Client: This site combines exposed arginines in a polar loop with a partly nonpolar helix, so a binder has to accommodate both charge and hydrocarbon. The target is the putative molybdopterin converting factor, subunit 1, of Lentilactobacillus parafarraginis.

Its sequence is: MMEVPIKLFAMLQEQLGPEVVISLPDSVTPSLIKTAMATVYPTAKASIDTARVAINQTFAVENQRYRLTAHDEVAIIPPVSGG

The starting antibody Fv is: VH: EVKLHQSGAELVNPGASVKISCKAPGYSITKHATEWVKQRPGHGLEWIGEIYALYGLTNYNEKFKDKATFTADTSSNTAYMQLSSLTSDDSAVYYCAKDEFTYWGQGTTVTVSS VL: DIELTQSPSSMYASLGERVTITCKASQDIGEMLNWFQQKPGKSPKTLIYHADNLADGVPSRFSGSGSGQDYSLIISSLEFEDMGIYYCLQFFEDPFTFGGGTKLELK

The predicted pose of the binder on its target:
Amino acid sequence: MMEVPIKLFAMLQEQLGPEVVISLPDSVTPSLIKTAMATVYPTAKASIDTARVAINQTFAVENQRYRLTAHDEVAIIPPVSGG
Amino acid sequence: EVKLHQSGAELVNPGASVKISCKAPGYSITKHATEWVKQRPGHGLEWIGEIYALYGLTNYNEKFKDKATFTADTSSNTAYMQLSSLTSDDSAVYYCAKDEFTYWGQGTTVTVSS
Amino acid sequence: DIELTQSPSSMYASLGERVTITCKASQDIGEMLNWFQQKPGKSPKTLIYHADNLADGVPSRFSGSGSGQDYSLIISSLEFEDMGIYYCLQFFEDPFTFGGGTKLELK
Repeated sequence: MMEVPIKLFAMLQEQLGPEVVISLPDSVTPSLIKTAMATVYPTAKASIDTARVAINQTFAVENQRYRLTAHDEVAIIPPVSGG
Repeated sequence: EVKLHQSGAELVNPGASVKISCKAPGYSITKHATEWVKQRPGHGLEWIGEIYALYGLTNYNEKFKDKATFTADTSSNTAYMQLSSLTSDDSAVYYCAKDEFTYWGQGTTVTVSS
Repeated sequence: DIELTQSPSSMYASLGERVTITCKASQDIGEMLNWFQQKPGKSPKTLIYHADNLADGVPSRFSGSGSGQDYSLIISSLEFEDMGIYYCLQFFEDPFTFGGGTKLELK
């Protein structure tokens, strides 16, 4: 487990602020990150569920394991509405 | 020395449930995942999933999501796997392991009677 | 799911012989691969983690190598206690998957 800063945008930023820190396993998938976030911040679950995870400014592959280090940047990016 | 201690062998009827325990006295289950694995002759080793006890965070192999349920008791530092609606296909040796499979439990044999 | 193909499925070898067991992944797994030994009636024992790191308490005659899709477990000089079944595991992508095993028997 390590403490991971998560950058937040749009509706998530409004709900939780621009950044939160949560404990995560060193080895994660996007789904694990989102589930952990939703567990810690249950009122934001709906927004988290529809968002995508980015690692180092690249959208993460859903089933792939990522070994996080202190140098890695994690973000949760809500979908852009049409129009 | 890290050891994982699993509960004993089970002989159970079809349709029943069984709950296997995995006690980890050498490390905290809130800091390390508990992995679960099934082994049957002719089917090799299959990953069932994992639990991170800190949040009760579970992650299941899709193949087993309707079969297995993971829980944990942090006060006793023990992880659990419940297998439901047992059939003969569930007869196997089940292992728990520390994250990334660095240490393994001794295994629990489950036999589903016909 | 990532498929791991081990070769050979079984083999005979003599004491002191150099033994090589291979594990081929269906895609690049970034060295996220472990090797295990299982003796009859026992749980698996971790030999090598992250492709080439020797686990604590494992004799130095064991080593691992490889990258991308192709990985090997090497026993530099076979000893009697090395008989058993050897498995690889990938943890690059969920679900984690194991190779089918390689049974090593004394010639």

Consultant: The structures are models, so read every effect on binding as computed rather than measured. HC and LC mark the binder's heavy and light chains, each numbered sequentially; residues without a chain label are the target's.

Initially, HC Glu50 and LC Asp94 form salt bridges with Arg65, and HC Glu100 pairs with Arg67. CDR-L3 makes backbone hydrogen bonds to the loop carrying Arg65, while CDR-H2 covers the helix.

Client: What does LC D94L do?

Consultant: This mutant is a far poorer predicted binder. The aspartate, in CDR-L3, pairs with Arg65 and bonds backbone to backbone with Asn63. Leucine cannot supply the charge, a plausible cause, but no reliable pose emerges to confirm it.

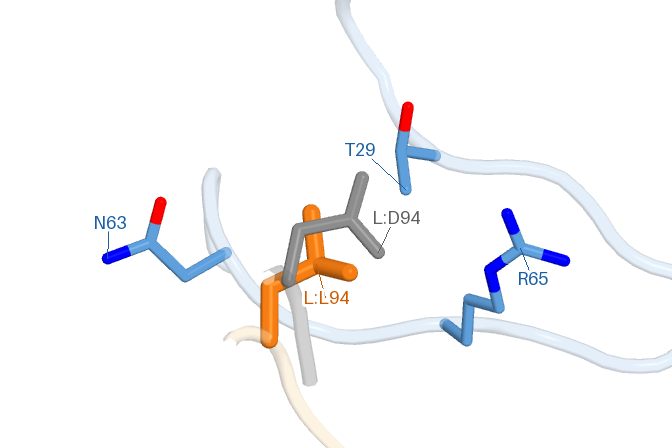
LC D94L is shown with the old side chain gray, the new one orange, and target Thr29, Asn63 and Arg65 blue. In every panel, a dashed line is a polar contact in that particular model; some don't hold up in repeat predictions, and the text doesn't count them.

Client: And HC L57R, in CDR-H2?

Consultant: Predicted binding is about unchanged, so leucine stays. It rests against Thr35 and Ala36, whereas arginine meets Leu32 and Thr35 and hydrogen-bonds to Ser31. Losses elsewhere, including the bond from HC Tyr52 to Arg65, may offset that gain.

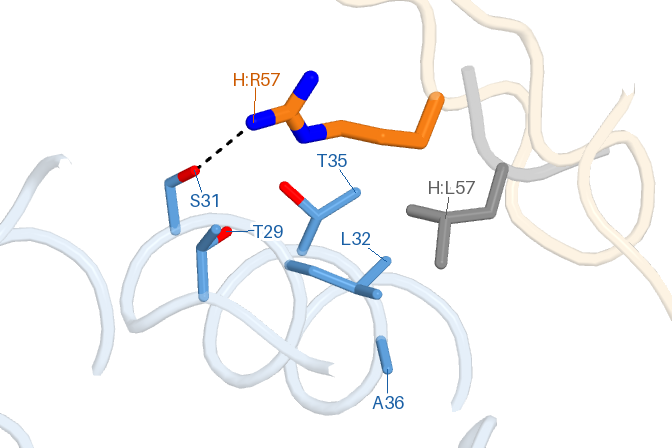
HC L57R is shown with target Thr29, Ser31, Leu32, Thr35 and Ala36.

Client: How about LC F92I?

Consultant: That replacement is computed to be unfavorable. Both residues touch Gln64 and make a backbone hydrogen bond with Arg65, so the contacts leave the preference for phenylalanine unexplained.

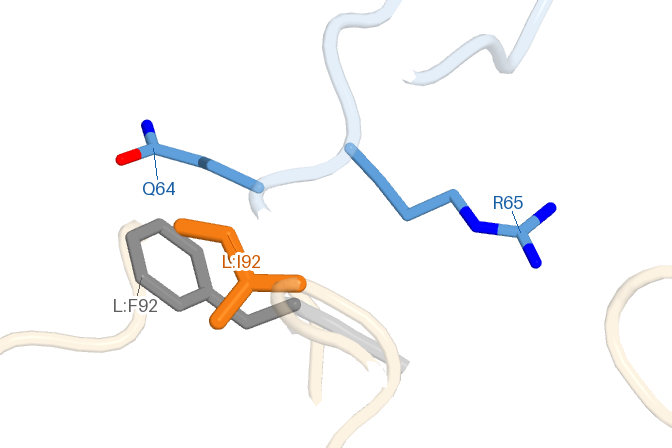
LC F92I appears beside target Gln64 and Arg65.

Client: What happens with LC D94T?

Consultant: It is computed to be strongly unfavorable, and the complex cannot be placed with confidence. Threonine is polar but neutral, which suggests that a hydroxyl cannot stand in for the salt bridge to Arg65.

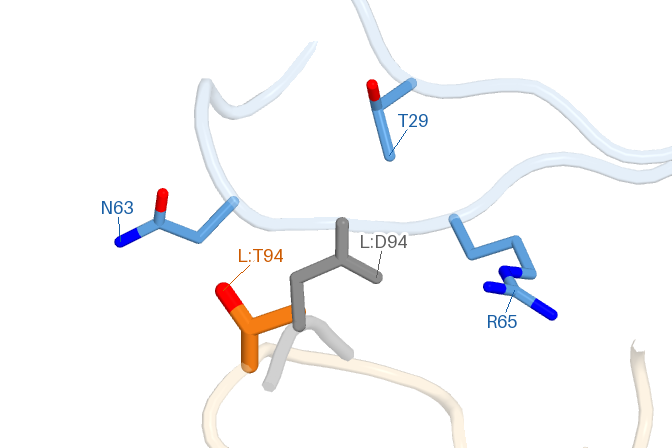
LC D94T appears with target Thr29, Asn63 and Arg65.

Client: What about HC E50M/Y55L with LC D94T/F96W?

Consultant: The result is a far poorer predicted binder, with no dependable pose. It removes the acids pairing with Arg65, enlarges the ring beside that arginine, and drops the tyrosine that bonds to Ser23. LC D94T is very costly alone, so the others' shares are unclear.

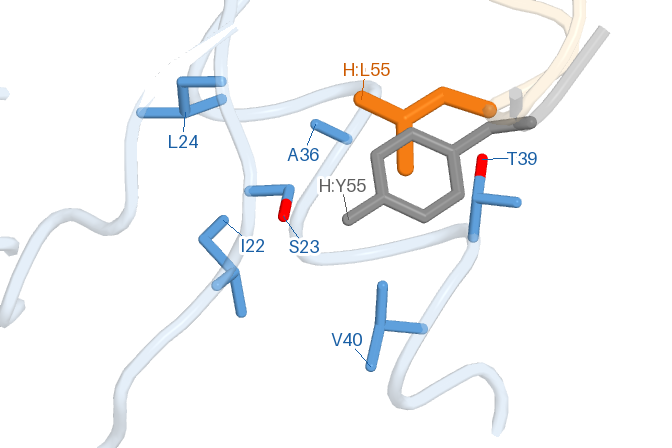
HC Y55L is laid onto the earlier pose, with target Ile22, Ser23, Leu24, Ala36, Thr39 and Val40.

Client: And LC E93M?

Consultant: This is computed to be favorable and becomes the best design so far. The glutamate lies against Asn63 without forming a salt bridge; methionine keeps that contact and reaches Gln64 too. A flexible, neutral side chain probably covers this loop without the cost of stripping water from an unpaired charge.

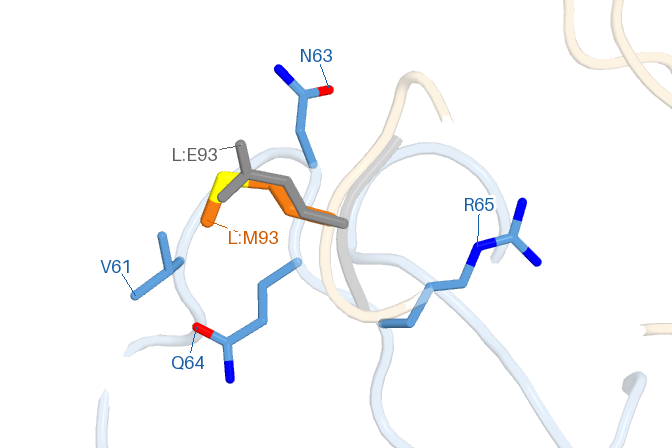
LC E93M is shown with target Val61, Asn63, Gln64 and Arg65.

Client: What does LC D94L do on that background?

Consultant: It gives a poorer predicted binder than the best design so far. Leucine retains the backbone bond to Asn63 and leans against that residue, but this apparently does not repay the lost salt bridge to Arg65.

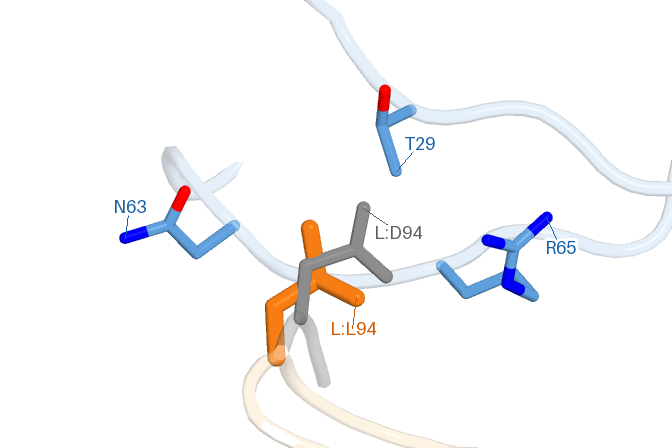
LC D94L is drawn beside target Thr29, Asn63 and Arg65.

Client: How does HC T30N/Y52L/N59H with LC D94S fare?

Consultant: The combination is computed to be strongly unfavorable. Beforehand, HC Thr30 grazes Met1, HC Tyr52 meets Pro25, HC Asn59 meets Leu32, and LC Asp94 pairs with Arg65. Losing the acid may contribute, but the mutant has no trustworthy pose and no replacement is isolated.

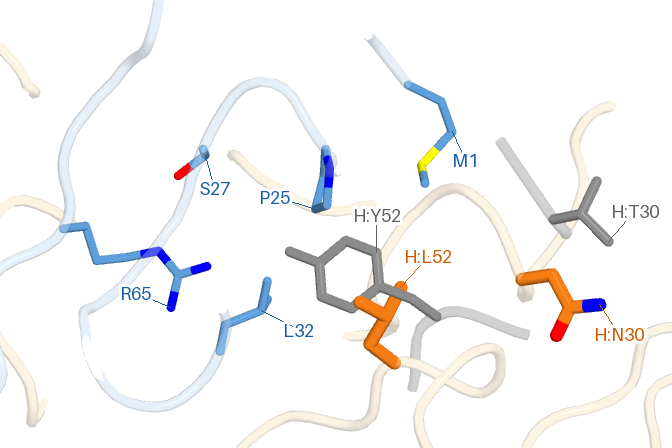
HC T30N/Y52L is shown with target Met1, Pro25, Ser27, Leu32 and Arg65.

Client: What about HC Y55F?

Consultant: Phenylalanine makes a poorer predicted binder. The ring still touches Thr39 and Val40, but the hydrogen bond to the Ser23 backbone disappears, along with packing against Ser23 and Ala36. The hydroxyl seems to anchor the ring between strand and helix.

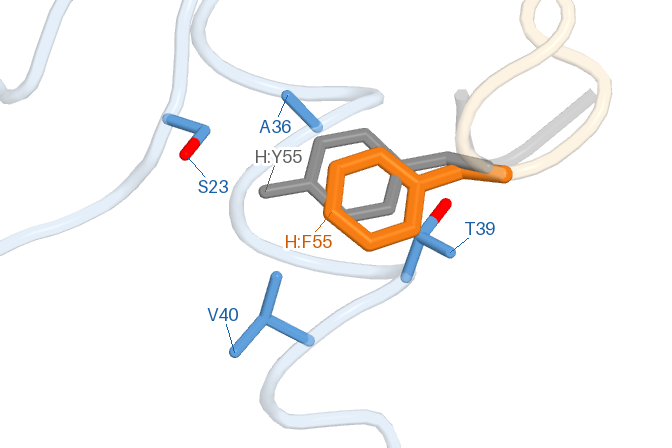
HC Y55F appears with target Ser23, Ala36, Thr39 and Val40.

Client: And HC Y52D?

Consultant: This mutant is a better predicted binder and is carried forward. Tyrosine's contact with Pro25 gives way to aspartate's with Leu32. Nearby, HC Tyr55 trades Val40 for Leu32, HC Leu57 trades Thr35 for Ser31, and HC Leu54 leaves Met1. The aspartate forms no salt bridge, so the gain may reflect CDR-H2 settling differently on the helix.

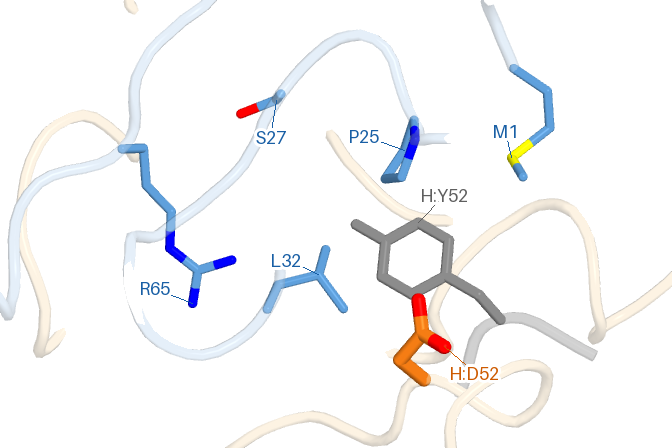
HC Y52D is shown with target Met1, Pro25, Ser27, Leu32 and Arg65.

Client: What comes of HC D52S/Y55F/L57I with LC F92V?

Consultant: Together they are computed to be strongly unfavorable. HC Ser52 has no lasting contact, HC Phe55 loses Leu32 and the Ser23 bond, and HC Ile57 exchanges Ser31 for Thr35. LC Val92 keeps its backbone bond but leaves Gln64. The earlier HC Y55F result makes the missing hydroxyl a likely contributor.

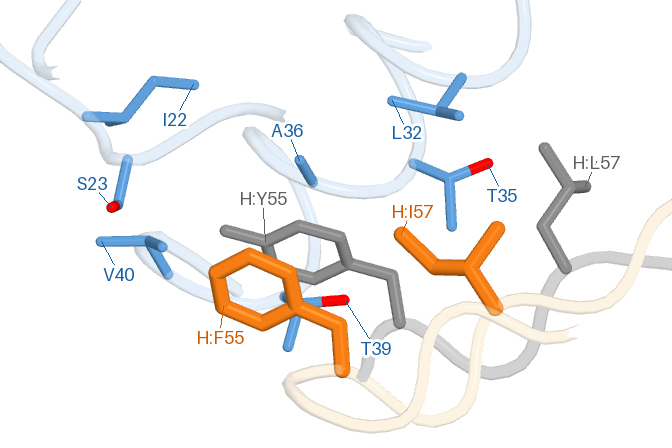
HC Y55F/L57I is drawn with target Ile22, Ser23, Leu32, Thr35, Ala36, Thr39 and Val40.

Client: And LC F96W alone?

Consultant: It yields a poorer predicted binder. Either ring lies against Arg65, while small shifts elsewhere include HC Leu57 leaving Ser31. Tryptophan's bulk may disturb the fit, though the contacts do not settle this.

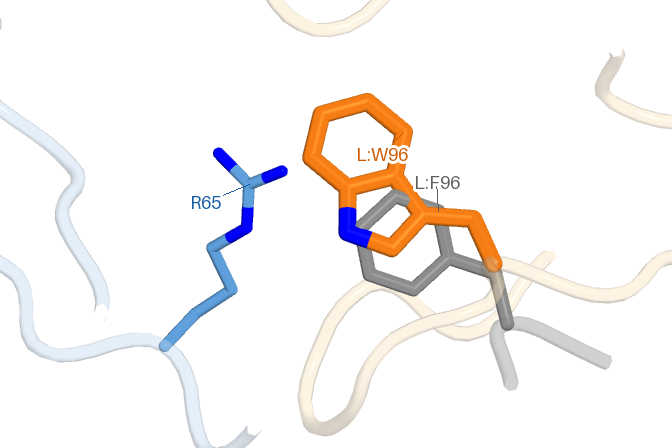
LC F96W appears beside target Arg65.

Client: What about HC K31R/H32G/E100D with LC D94L?

Consultant: This set is computed to be favorable and becomes the best design so far. In CDR-H3, HC Glu100 by now only brushes Ser27; the shorter aspartate hydrogen-bonds to it and forms a salt bridge with Arg65. In CDR-H1, HC Arg31 keeps lysine's contact with Met1, and HC Gly32 grazes Met1 and Pro25 where histidine had no stable partner. LC Leu94 gives up Arg65 and rests on Asn63, keeping the backbone bond, while LC Met32 gains contact with Arg65.

Since LC D94L alone is unfavorable in the predictions, the new salt bridge may compensate for the old one, though no mutant isolates that effect.

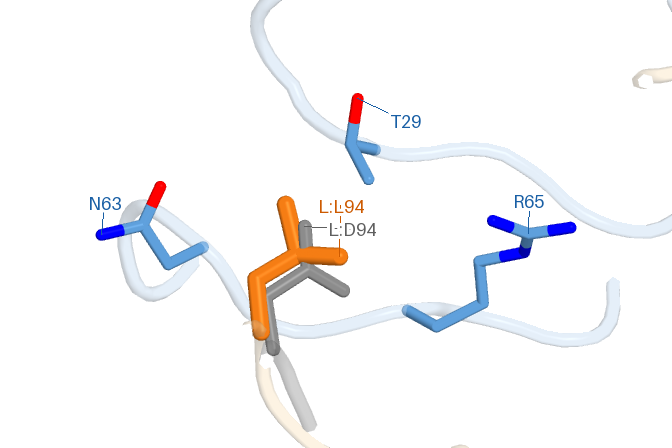
LC D94L is shown near target Thr29, Asn63 and Arg65.

Client: How does HC G32R/E50A/D52I with LC L94I fare?

Consultant: It is a far poorer predicted binder. HC Arg32 brings positive charge near Arg67, HC Ala50 forfeits a salt bridge to Arg65, and HC Ile52 touches Pro25 instead of Leu32. HC Asp100 also loses its Ser27 bond, while LC Ile94 keeps leucine's contacts. A worse charge match is a reasonable inference.

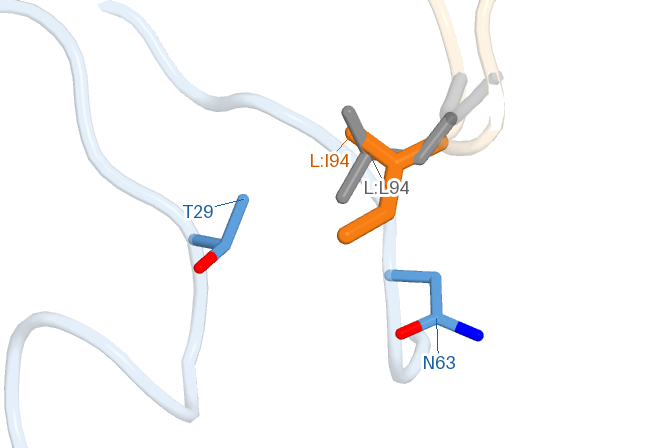
LC L94I appears with target Thr29 and Asn63.

Client: And LC M32R, in CDR-L1?

Consultant: That is computed to be strongly unfavorable. Methionine lies against Arg65, so arginine here probably meets repulsion, although the pose is too uncertain to show it.

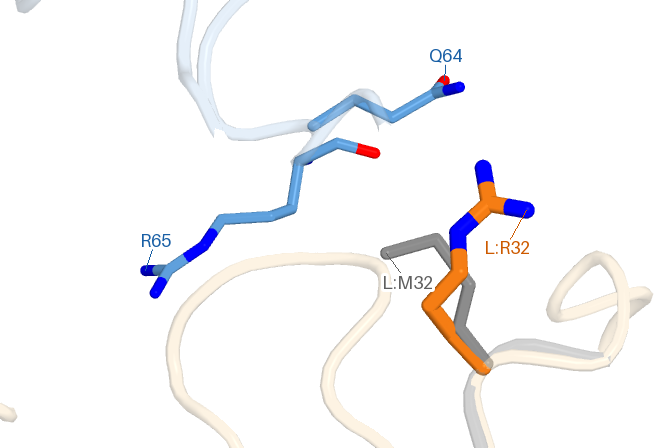
LC M32R is laid onto the earlier pose, beside target Gln64 and Arg65.

Client: What does LC F96D do?

Consultant: It is computed to be roughly neutral, so phenylalanine stays. Aspartate replaces ring contact with a salt bridge to Arg65, and the LC Phe91 backbone gains a hydrogen bond to that arginine. However, HC Asp100 loses its own bridge, suggesting that Arg65 merely changes partners.

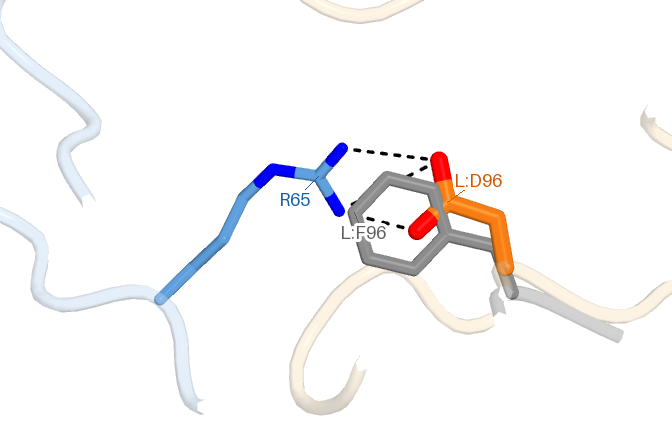
LC F96D is drawn beside target Arg65.

Client: Which design comes out best overall?

Consultant: The one carrying HC K31R/H32G/Y52D/E100D and LC E93M/D94L. It is a far better predicted binder than the start, with a confidently modeled interface.

Its sequence is: VH: EVKLHQSGAELVNPGASVKISCKAPGYSITRGATEWVKQRPGHGLEWIGEIDALYGLTNYNEKFKDKATFTADTSSNTAYMQLSSLTSDDSAVYYCAKDDFTYWGQGTTVTVSS VL: DIELTQSPSSMYASLGERVTITCKASQDIGEMLNWFQQKPGKSPKTLIYHADNLADGVPSRFSGSGSGQDYSLIISSLEFEDMGIYYCLQFFMLPFTFGGGTKLELK

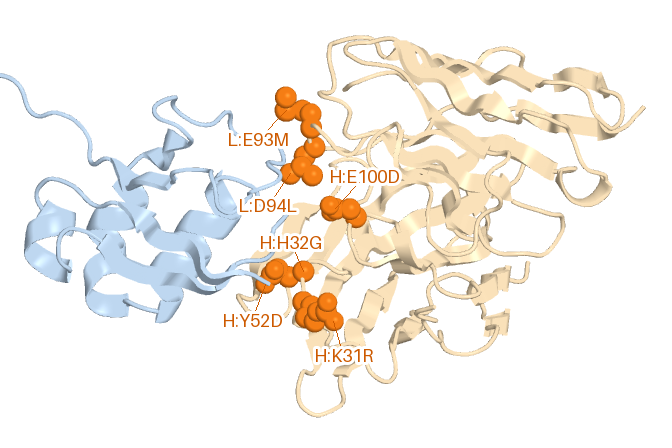
The whole final complex shows the target pale blue, the binder pale orange, and side chains that differ from the start as orange spheres.

Client: So what does this target want from a binder?

Consultant: The predictions favor surrounding Arg65 with acids, here HC Glu35, HC Glu50 and HC Asp100, flanked by nonpolar LC Met32 and LC Phe96. Along Asn63 to Arg65, they favor backbone hydrogen bonds from CDR-L3, with aromatic LC Phe92 and neutral LC Met93 covering the loop. At the helix, they favor small, acidic HC Asp52 and the ring of HC Tyr55, whose hydroxyl reaches the Ser23 backbone; HC position 57 accepts leucine or arginine.

They disfavor added positive charge near the target's arginines, tryptophan at LC position 96, losing that tyrosine hydroxyl, and removing an acid from Arg65 without supplying another.